The target is a bacterial DUF4358 domain-containing protein.

Target sequence: MVLPDEFISNYYGVDVSTLDEYVFSMSETAVSAETIAILKSKDSGSTDALAASLQTVIDQKRSEMENYLPDQFQIVDKSSVHVEGNYVYLVISEHADSISQIILDGIR

Starting nanobody, numbered sequentially along the chain: QVQLQESGGGLVQAGGSLRLSCAASGNLADIALVGWYRQAPGKEREFVAAIFGYGRTSYADSVKGRFTISRDNAKNTVYLQMNSLKPEDTAVYYCASWDSGYWGQGTQVTVSS

Predicted complex (target, then binder):
């Protein structure tokens, strides 16, 4: 499910008006941690704040999954936020490495 | 959950062109990333091309300059335009969303010399 702008801003503190390109999608089911977020900042000075915002996604998913969904917790625990130029992105997936490479190839 | 269905394959001579379609059962605008993959007999499935929800694309090196991925949200369809086809492009082609755990039947592309 692609998240609406007001959810991204109000829940994760990402001001979409500072972005050139973005997509933020999560699983619709509470039993899946699958997440993809790709944020292109208009200004390179904002990438640290965007990375911190995406880190809260990981931290929240880790807390939600830790004692209830051990397979999902593992894919969250392996996840990290990536910064490449003005792009900040996050992939939580059992296929995260291949998806991240596709993202990297697309943004270069 | 959106389901994706491939079509448009066939037999074509080397140097020819084909356009593959990936029809979505739901709202394509809700899919962050759609990819095309292919699998030739006896080989592993490999990445071909991807399109992001915001329109940017990514390609495998072997197809850059020859293949173009595009999307039409009004038709809920992702396309793969394949030009200058070579015999090594012969494979079953699959489309999938970034979060899909299932592969469809795919569509066969056969490039004759």
């Amino acid at each position: 499910m692609v998240l609406p702008d007001e959810f991204i801003s109000n829940y994760y503190g990402v001001d979409v008006s500072t972005l050139d390109e973005y997509v933020f999608s999560m699983s619709e089911t509470a039993v899946s941690a699958e997440t993809i977020a790709i944020l292109k900042s208009k200004d390179s000075g904002s990438t640290d704040a965007l990375a911190a915002s995406l880190q809260t996604v990981i931290d929240q998913k880790r807390s939600e999954m830790e004692n209830y969904l051990p397979d999902q917790f593992q894919i969250v625990d392996k996840s990290s936020v990536h910064v490449e130029g003005n792009y900040v992105y996050l992939v939580i997936s059992e296929h995260a490495d291949s998806i991240s490479q596709i993202i990297l190839d697309g943004i270069r | 959950q959106v389901q994706l269905q491939e079509s448009g394959g066939g037999l074509v001579q080397a140097g020819g062109s084909l356009r593959l379609s990936c029809a979505a059962s739901g709202n394509l605008a809700d899919i962050a990333l759609v990819g095309w993959y292919r699998q030739a007999p006896g080989k592993e499935r490999e990445f071909v091309a991807a399109i992001f929800g915001y329109g940017r694309t990514s390609y495998a090196d072997s197809v850059k300059g020859r293949f173009t991925i595009s999307r039409d949200n009004a038709k809920n369809t992702v396309y793969l335009q394949m030009n200058s086809l070579k015999p090594e492009d012969t494979a079953v082609y699959y489309c999938a969303s970034w979060d899909s755990g299932y592969w469809g039947q795919g569509t066969q592309v056969t490039v004759s010399s």

The structures and binding effects here are model predictions, so experiments could show something different.

## Variant 1: position 56

Replacing arginine 56 in CDR2 with tryptophan is predicted to lower binding sharply against the reference (the best design so far, here the starting nanobody). Arg56 forms a salt bridge with target Glu21, hydrogen-bonds to Tyr87 and rests against Gly106 and Ile107, although it lies near the like-charged Lys40. The variant cannot be placed reliably, perhaps because the rigid indole is too bulky here.

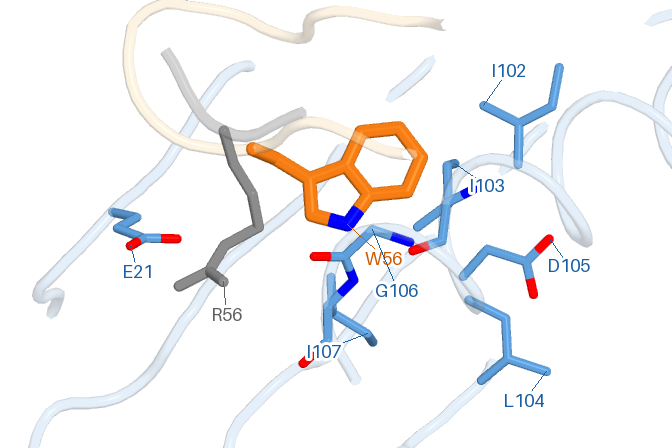
Arginine 56 (gray) to tryptophan (orange), laid onto the earlier design's pose, with target residues including Glu21, Gly106 and Ile107 in blue. The close-ups each come from a single predicted structure, whose polar contacts are dashed; the discussion ignores those that don't recur across predictions.

## Variant 2: position 58

Following the replacement of serine 58 to asparagine, the binder is expected to bind less tightly. This CDR2 serine hydrogen-bonds to the backbone of target Ile102 and fits against Ile102 and Asp105. No dependable binding arrangement emerges for asparagine, whose longer side chain may not reproduce that bond.

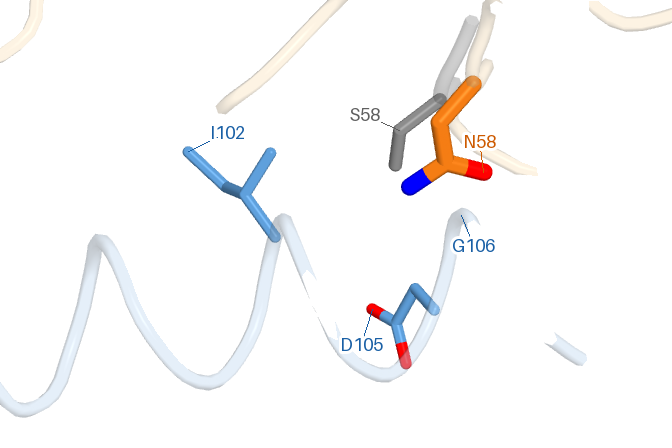
Serine 58 to asparagine, beside target Ile102, Asp105 and Gly106.

## Variant 3: position 54

For tyrosine 54 to isoleucine, in CDR2, the prediction is enhanced binding. Isoleucine keeps the contacts with target Glu21, Tyr22 and Val23 but gives up Ile38. Elsewhere, binder Ala32 gains target Ile36, binder Phe52 gains target Gly106, and binder Arg56 loses its salt bridge. A smaller, branched side chain may let the neighboring surfaces settle together. This variant becomes the reference.

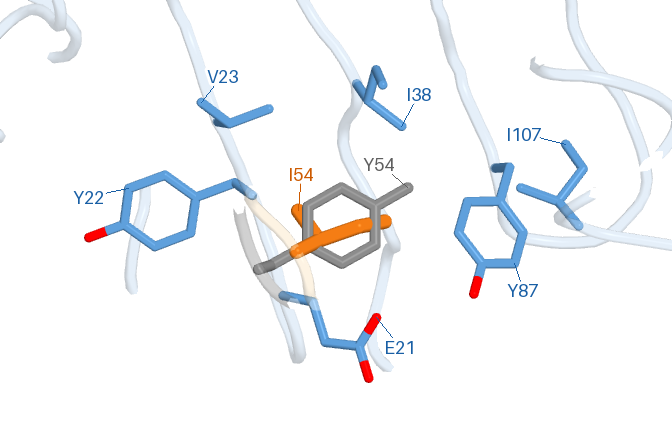
Tyrosine 54 to isoleucine, with target Glu21, Tyr22, Val23 and Ile38.

## Variant 4: position 98

With tryptophan 98 to leucine, modelled binding deteriorates greatly versus the reference. The CDR3 tryptophan covers target Glu34, Thr35, Ile36 and Ile99. Leucine is also hydrophobic but probably too small to span that patch, and the variant's placement is uncertain.

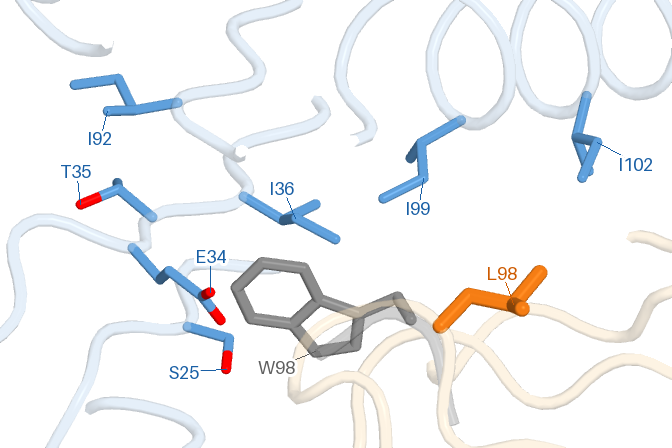
Tryptophan 98 to leucine, near target Glu34, Thr35, Ile36 and Ile99.

## Variant 5: position 56

Introducing arginine 56 to leucine is predicted to raise binding. In the reference, arginine hydrogen-bonds to the backbone of target Gly106 and Ile107. Leucine instead lies against target Tyr87 and Gly106, while binder Phe52 loses contact with that glycine. With the salt bridge already gone, a compact nonpolar group may suit this spot better than a flexible charge that is costly to remove from water. The new reference carries Ile54 and Leu56.

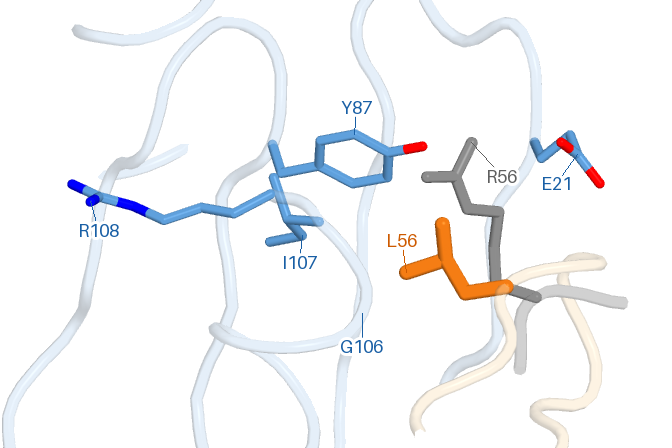
Arginine 56 to leucine, with target Glu21, Tyr87, Gly106 and Ile107.

## Variant 6: position 30

After aspartate 30 to glutamate, the binder is expected to bind about as tightly as the reference. Either acid at this CDR1 position only grazes target Val2, so the extra length seems to have little to act on. Asp30 stays.

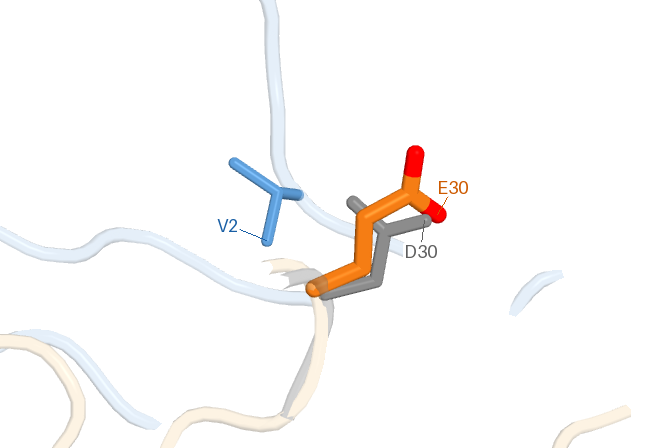
Aspartate 30 to glutamate, beside target Val2.

## Variant 7: position 99

For aspartate 99 to glutamate, in CDR3, the prediction is much reduced binding. Aspartate hardly reaches target Glu34, whereas glutamate hydrogen-bonds to target Ser25 and the Met1 backbone. Binder Phe52 gains target Ile36, but binder Ala32 and Leu56 lose target Val23 and Tyr87, respectively. The new hydrogen bonds, which compete with water, may not repay the disturbed packing.

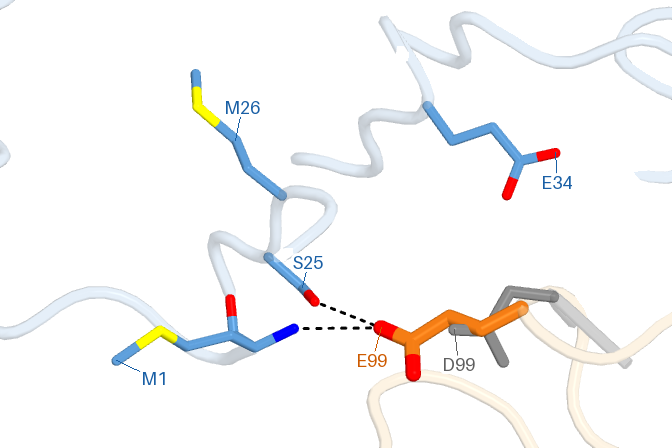
Aspartate 99 to glutamate, with target Met1, Ser25 and Glu34.

## Variant 8: position 52

With phenylalanine 52 to methionine, computed binding improves over the reference. The CDR2 ring contacts target Ile102 and Ile103, both helical, while methionine reaches from Ile103 to Ile38 on a strand. Binder Ser58 also picks up contact with target Asp105. A flexible hydrophobic chain may fit between helix and strand better than a flat ring. Met52 joins Ile54 and Leu56 in the reference.

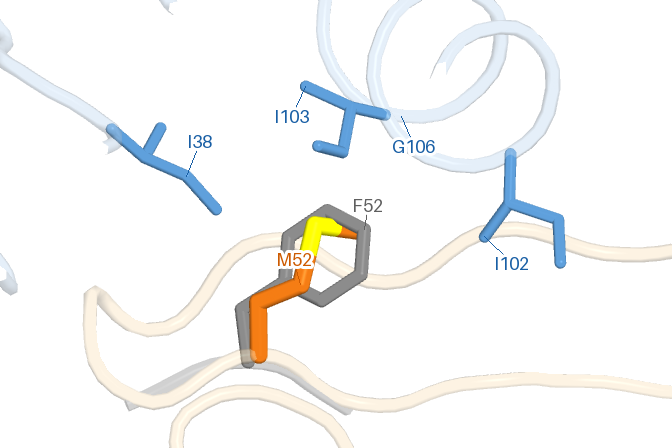
Phenylalanine 52 to methionine, among target Ile38, Ile102 and Ile103.

## Variant 9: position 54

Introducing isoleucine 54 to leucine is predicted to lower binding substantially. In the current reference, isoleucine meets target Glu21, Tyr22, Val23, Ile38 and Tyr87, and leucine lets go of Val23 and Tyr87. Binder Leu56 and Trp98 lose target Ile107 and Ile99, respectively, binder Ser58 loses its hydrogen bond, and binder Asp99 approaches the like-charged target Glu34. Since these side chains are isomers, the position of the branch probably matters to how the whole binder sits.

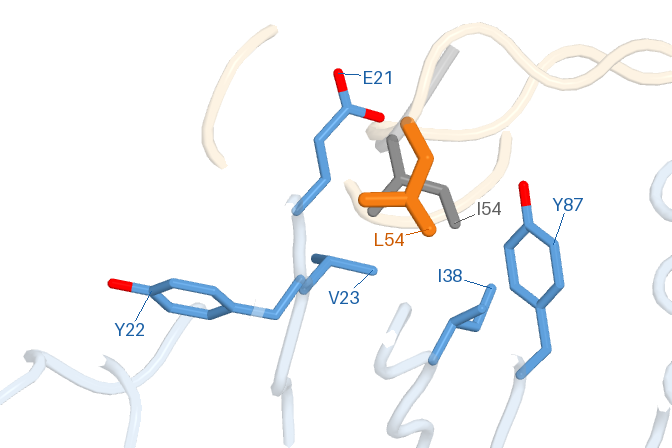
Isoleucine 54 to leucine, with target Glu21, Tyr22, Val23, Ile38 and Tyr87.

## Variant 10: position 99

Following aspartate 99 to tyrosine, the binder is expected to bind far less tightly. Tyrosine trades a marginal contact with target Glu34 for packing and a hydrogen bond at target Ser25. These contacts do not explain the decline.

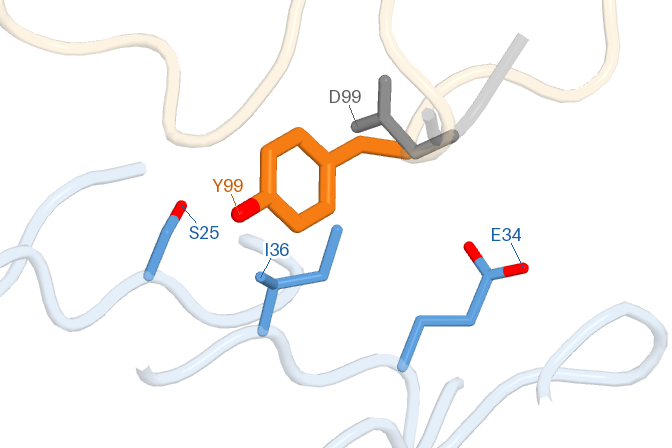
Aspartate 99 to tyrosine, near target Ser25, Glu34 and Ile36.

## Variant 11: position 50

For alanine 50 to aspartate, the prediction is a steep fall in binding. This CDR2 alanine just brushes target Ile102, and the variant yields no trustworthy complex. A likely cause is the cost of putting a carboxylate beside a hydrophobic side chain.

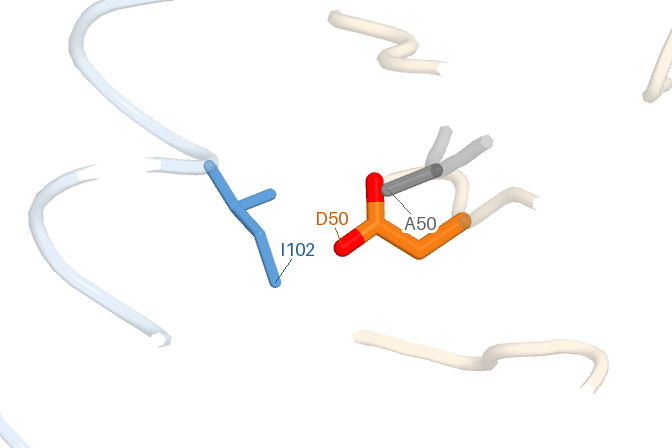
Alanine 50 to aspartate, beside target Ile102.

## Variant 12: position 56

With leucine 56 to phenylalanine, modelled binding deteriorates markedly. The ring keeps target Tyr87 and Gly106 but misses Ile107, which leucine now reaches. Binder Ile54 also loses target Tyr87, and binder Ser58 loses target Asp105. Together with the tryptophan variant, this suggests that aromatic bulk fits poorly here.

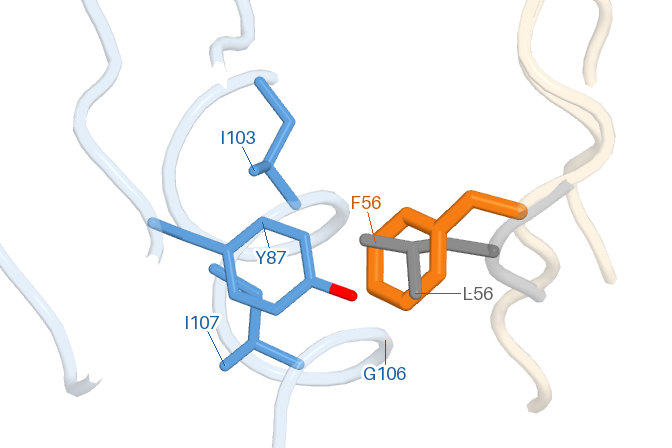
Leucine 56 to phenylalanine, with target Tyr87, Gly106 and Ile107.

## Variant 13: position 55

Introducing glycine 55 to tyrosine in CDR2 is predicted to weaken binding greatly. Both residues only skim target Glu21, but the binder shifts, and its Ile54 comes away from target Glu21, Tyr22 and Val23. Glycine's small size or backbone freedom may be what lets the loop position its neighbor.

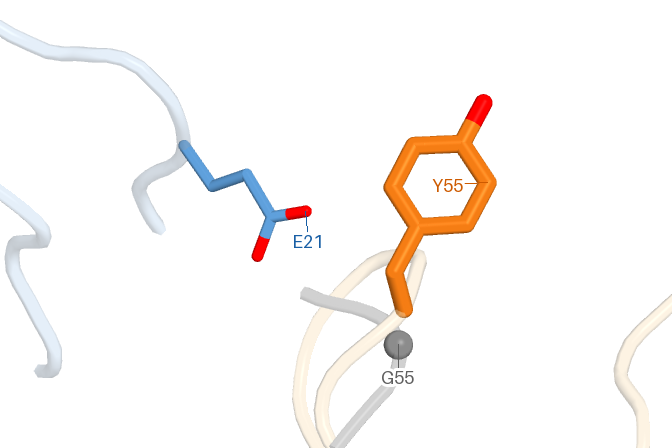
Glycine 55 to tyrosine, near target Glu21.

## Variant 14: position 58

After serine 58 to glutamate, the binder is expected to hold the target much less tightly. Glutamate still touches target Ile102 and Asp105, but loses the backbone hydrogen bond and brings its negative charge close to Asp105. These costs apparently outweigh new contacts from binder Asp30 to target Val2 and from binder Met52 to target Ile102.

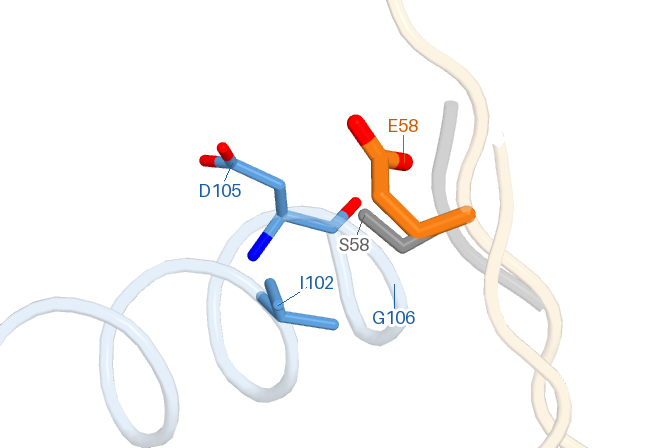
Serine 58 to glutamate, with target Ile102, Asp105 and Gly106.

## Variant 15: position 58

For serine 58 to methionine, the prediction is far weaker binding. Methionine's side chain cannot donate a hydrogen bond to the backbone of target Ile102, and the variant has no well-defined placement. Since methionine is neutral, charge repulsion alone seems unable to account for this position's sensitivity.

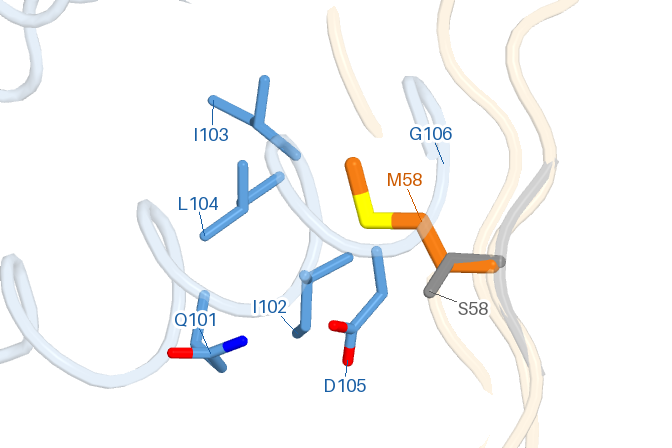
Serine 58 to methionine, laid onto the earlier design's pose, with target Gln101 through Gly106.

## Variant 16: position 58

With serine 58 to asparagine, now alongside Met52, Ile54 and Leu56, computed binding falls far below the reference. Asparagine sits against target Asp105 and Gly106, losing both the packing and the hydrogen bond at Ile102. Polarity appears insufficient without serine's short reach, and Ser58 stays.

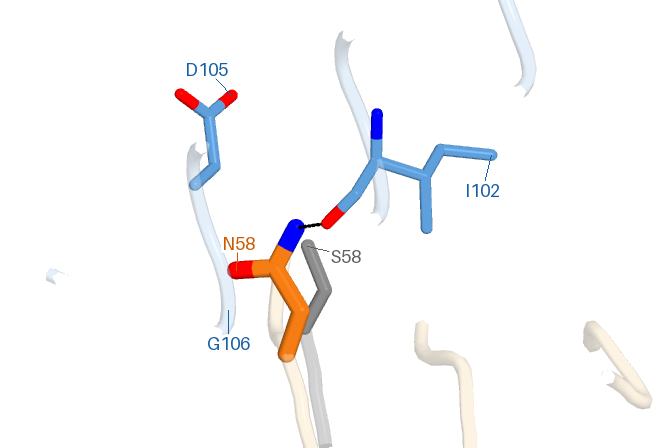
Serine 58 to asparagine, near target Ile102, Asp105 and Gly106.

## The final design and what the predictions favor

The best design combines phenylalanine 52 to methionine, tyrosine 54 to isoleucine and arginine 56 to leucine. It is predicted to bind far better than the starting nanobody, and its interface is modelled with confidence.

Final sequence: QVQLQESGGGLVQAGGSLRLSCAASGNLADIALVGWYRQAPGKEREFVAAIMGIGLTSYADSVKGRFTISRDNAKNTVYLQMNSLKPEDTAVYYCASWDSGYWGQGTQVTVSS

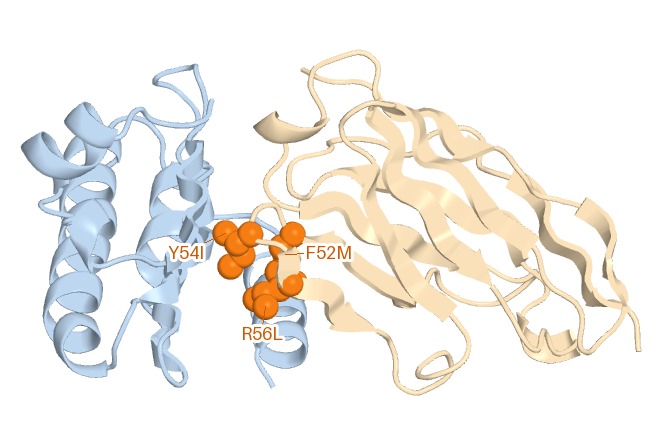
The whole final complex, with the target pale blue, the binder pale orange and the replaced side chains as orange spheres.

The predictions favor a binder that covers the target's largely hydrophobic helix and strand surface with nonaromatic, nonpolar side chains at positions 52, 54 and 56. Binder Met52 bridges target Ile38 and Ile103. The beta-branched Ile54 engages target Glu21 through Val23, Ile38 and Tyr87, and binder Leu56 meets target Tyr87, Gly106 and Ile107.

They also favor a small hydroxyl at binder position 58, bonded to the backbone of target Ile102, and a broad tryptophan at 98, across target Glu34 through Ile36 and Ile99. Binder Ala32 contacts target Val23 and Ile36, and framework Phe47 contacts target Ile102, though no variant tests either.

On the binder, the predictions disfavor aromatic rings at 55 and 56, leucine at 54 or 98, aspartate at 50, and longer side chains at 58 and 99, even where those at 99 add hydrogen bonds.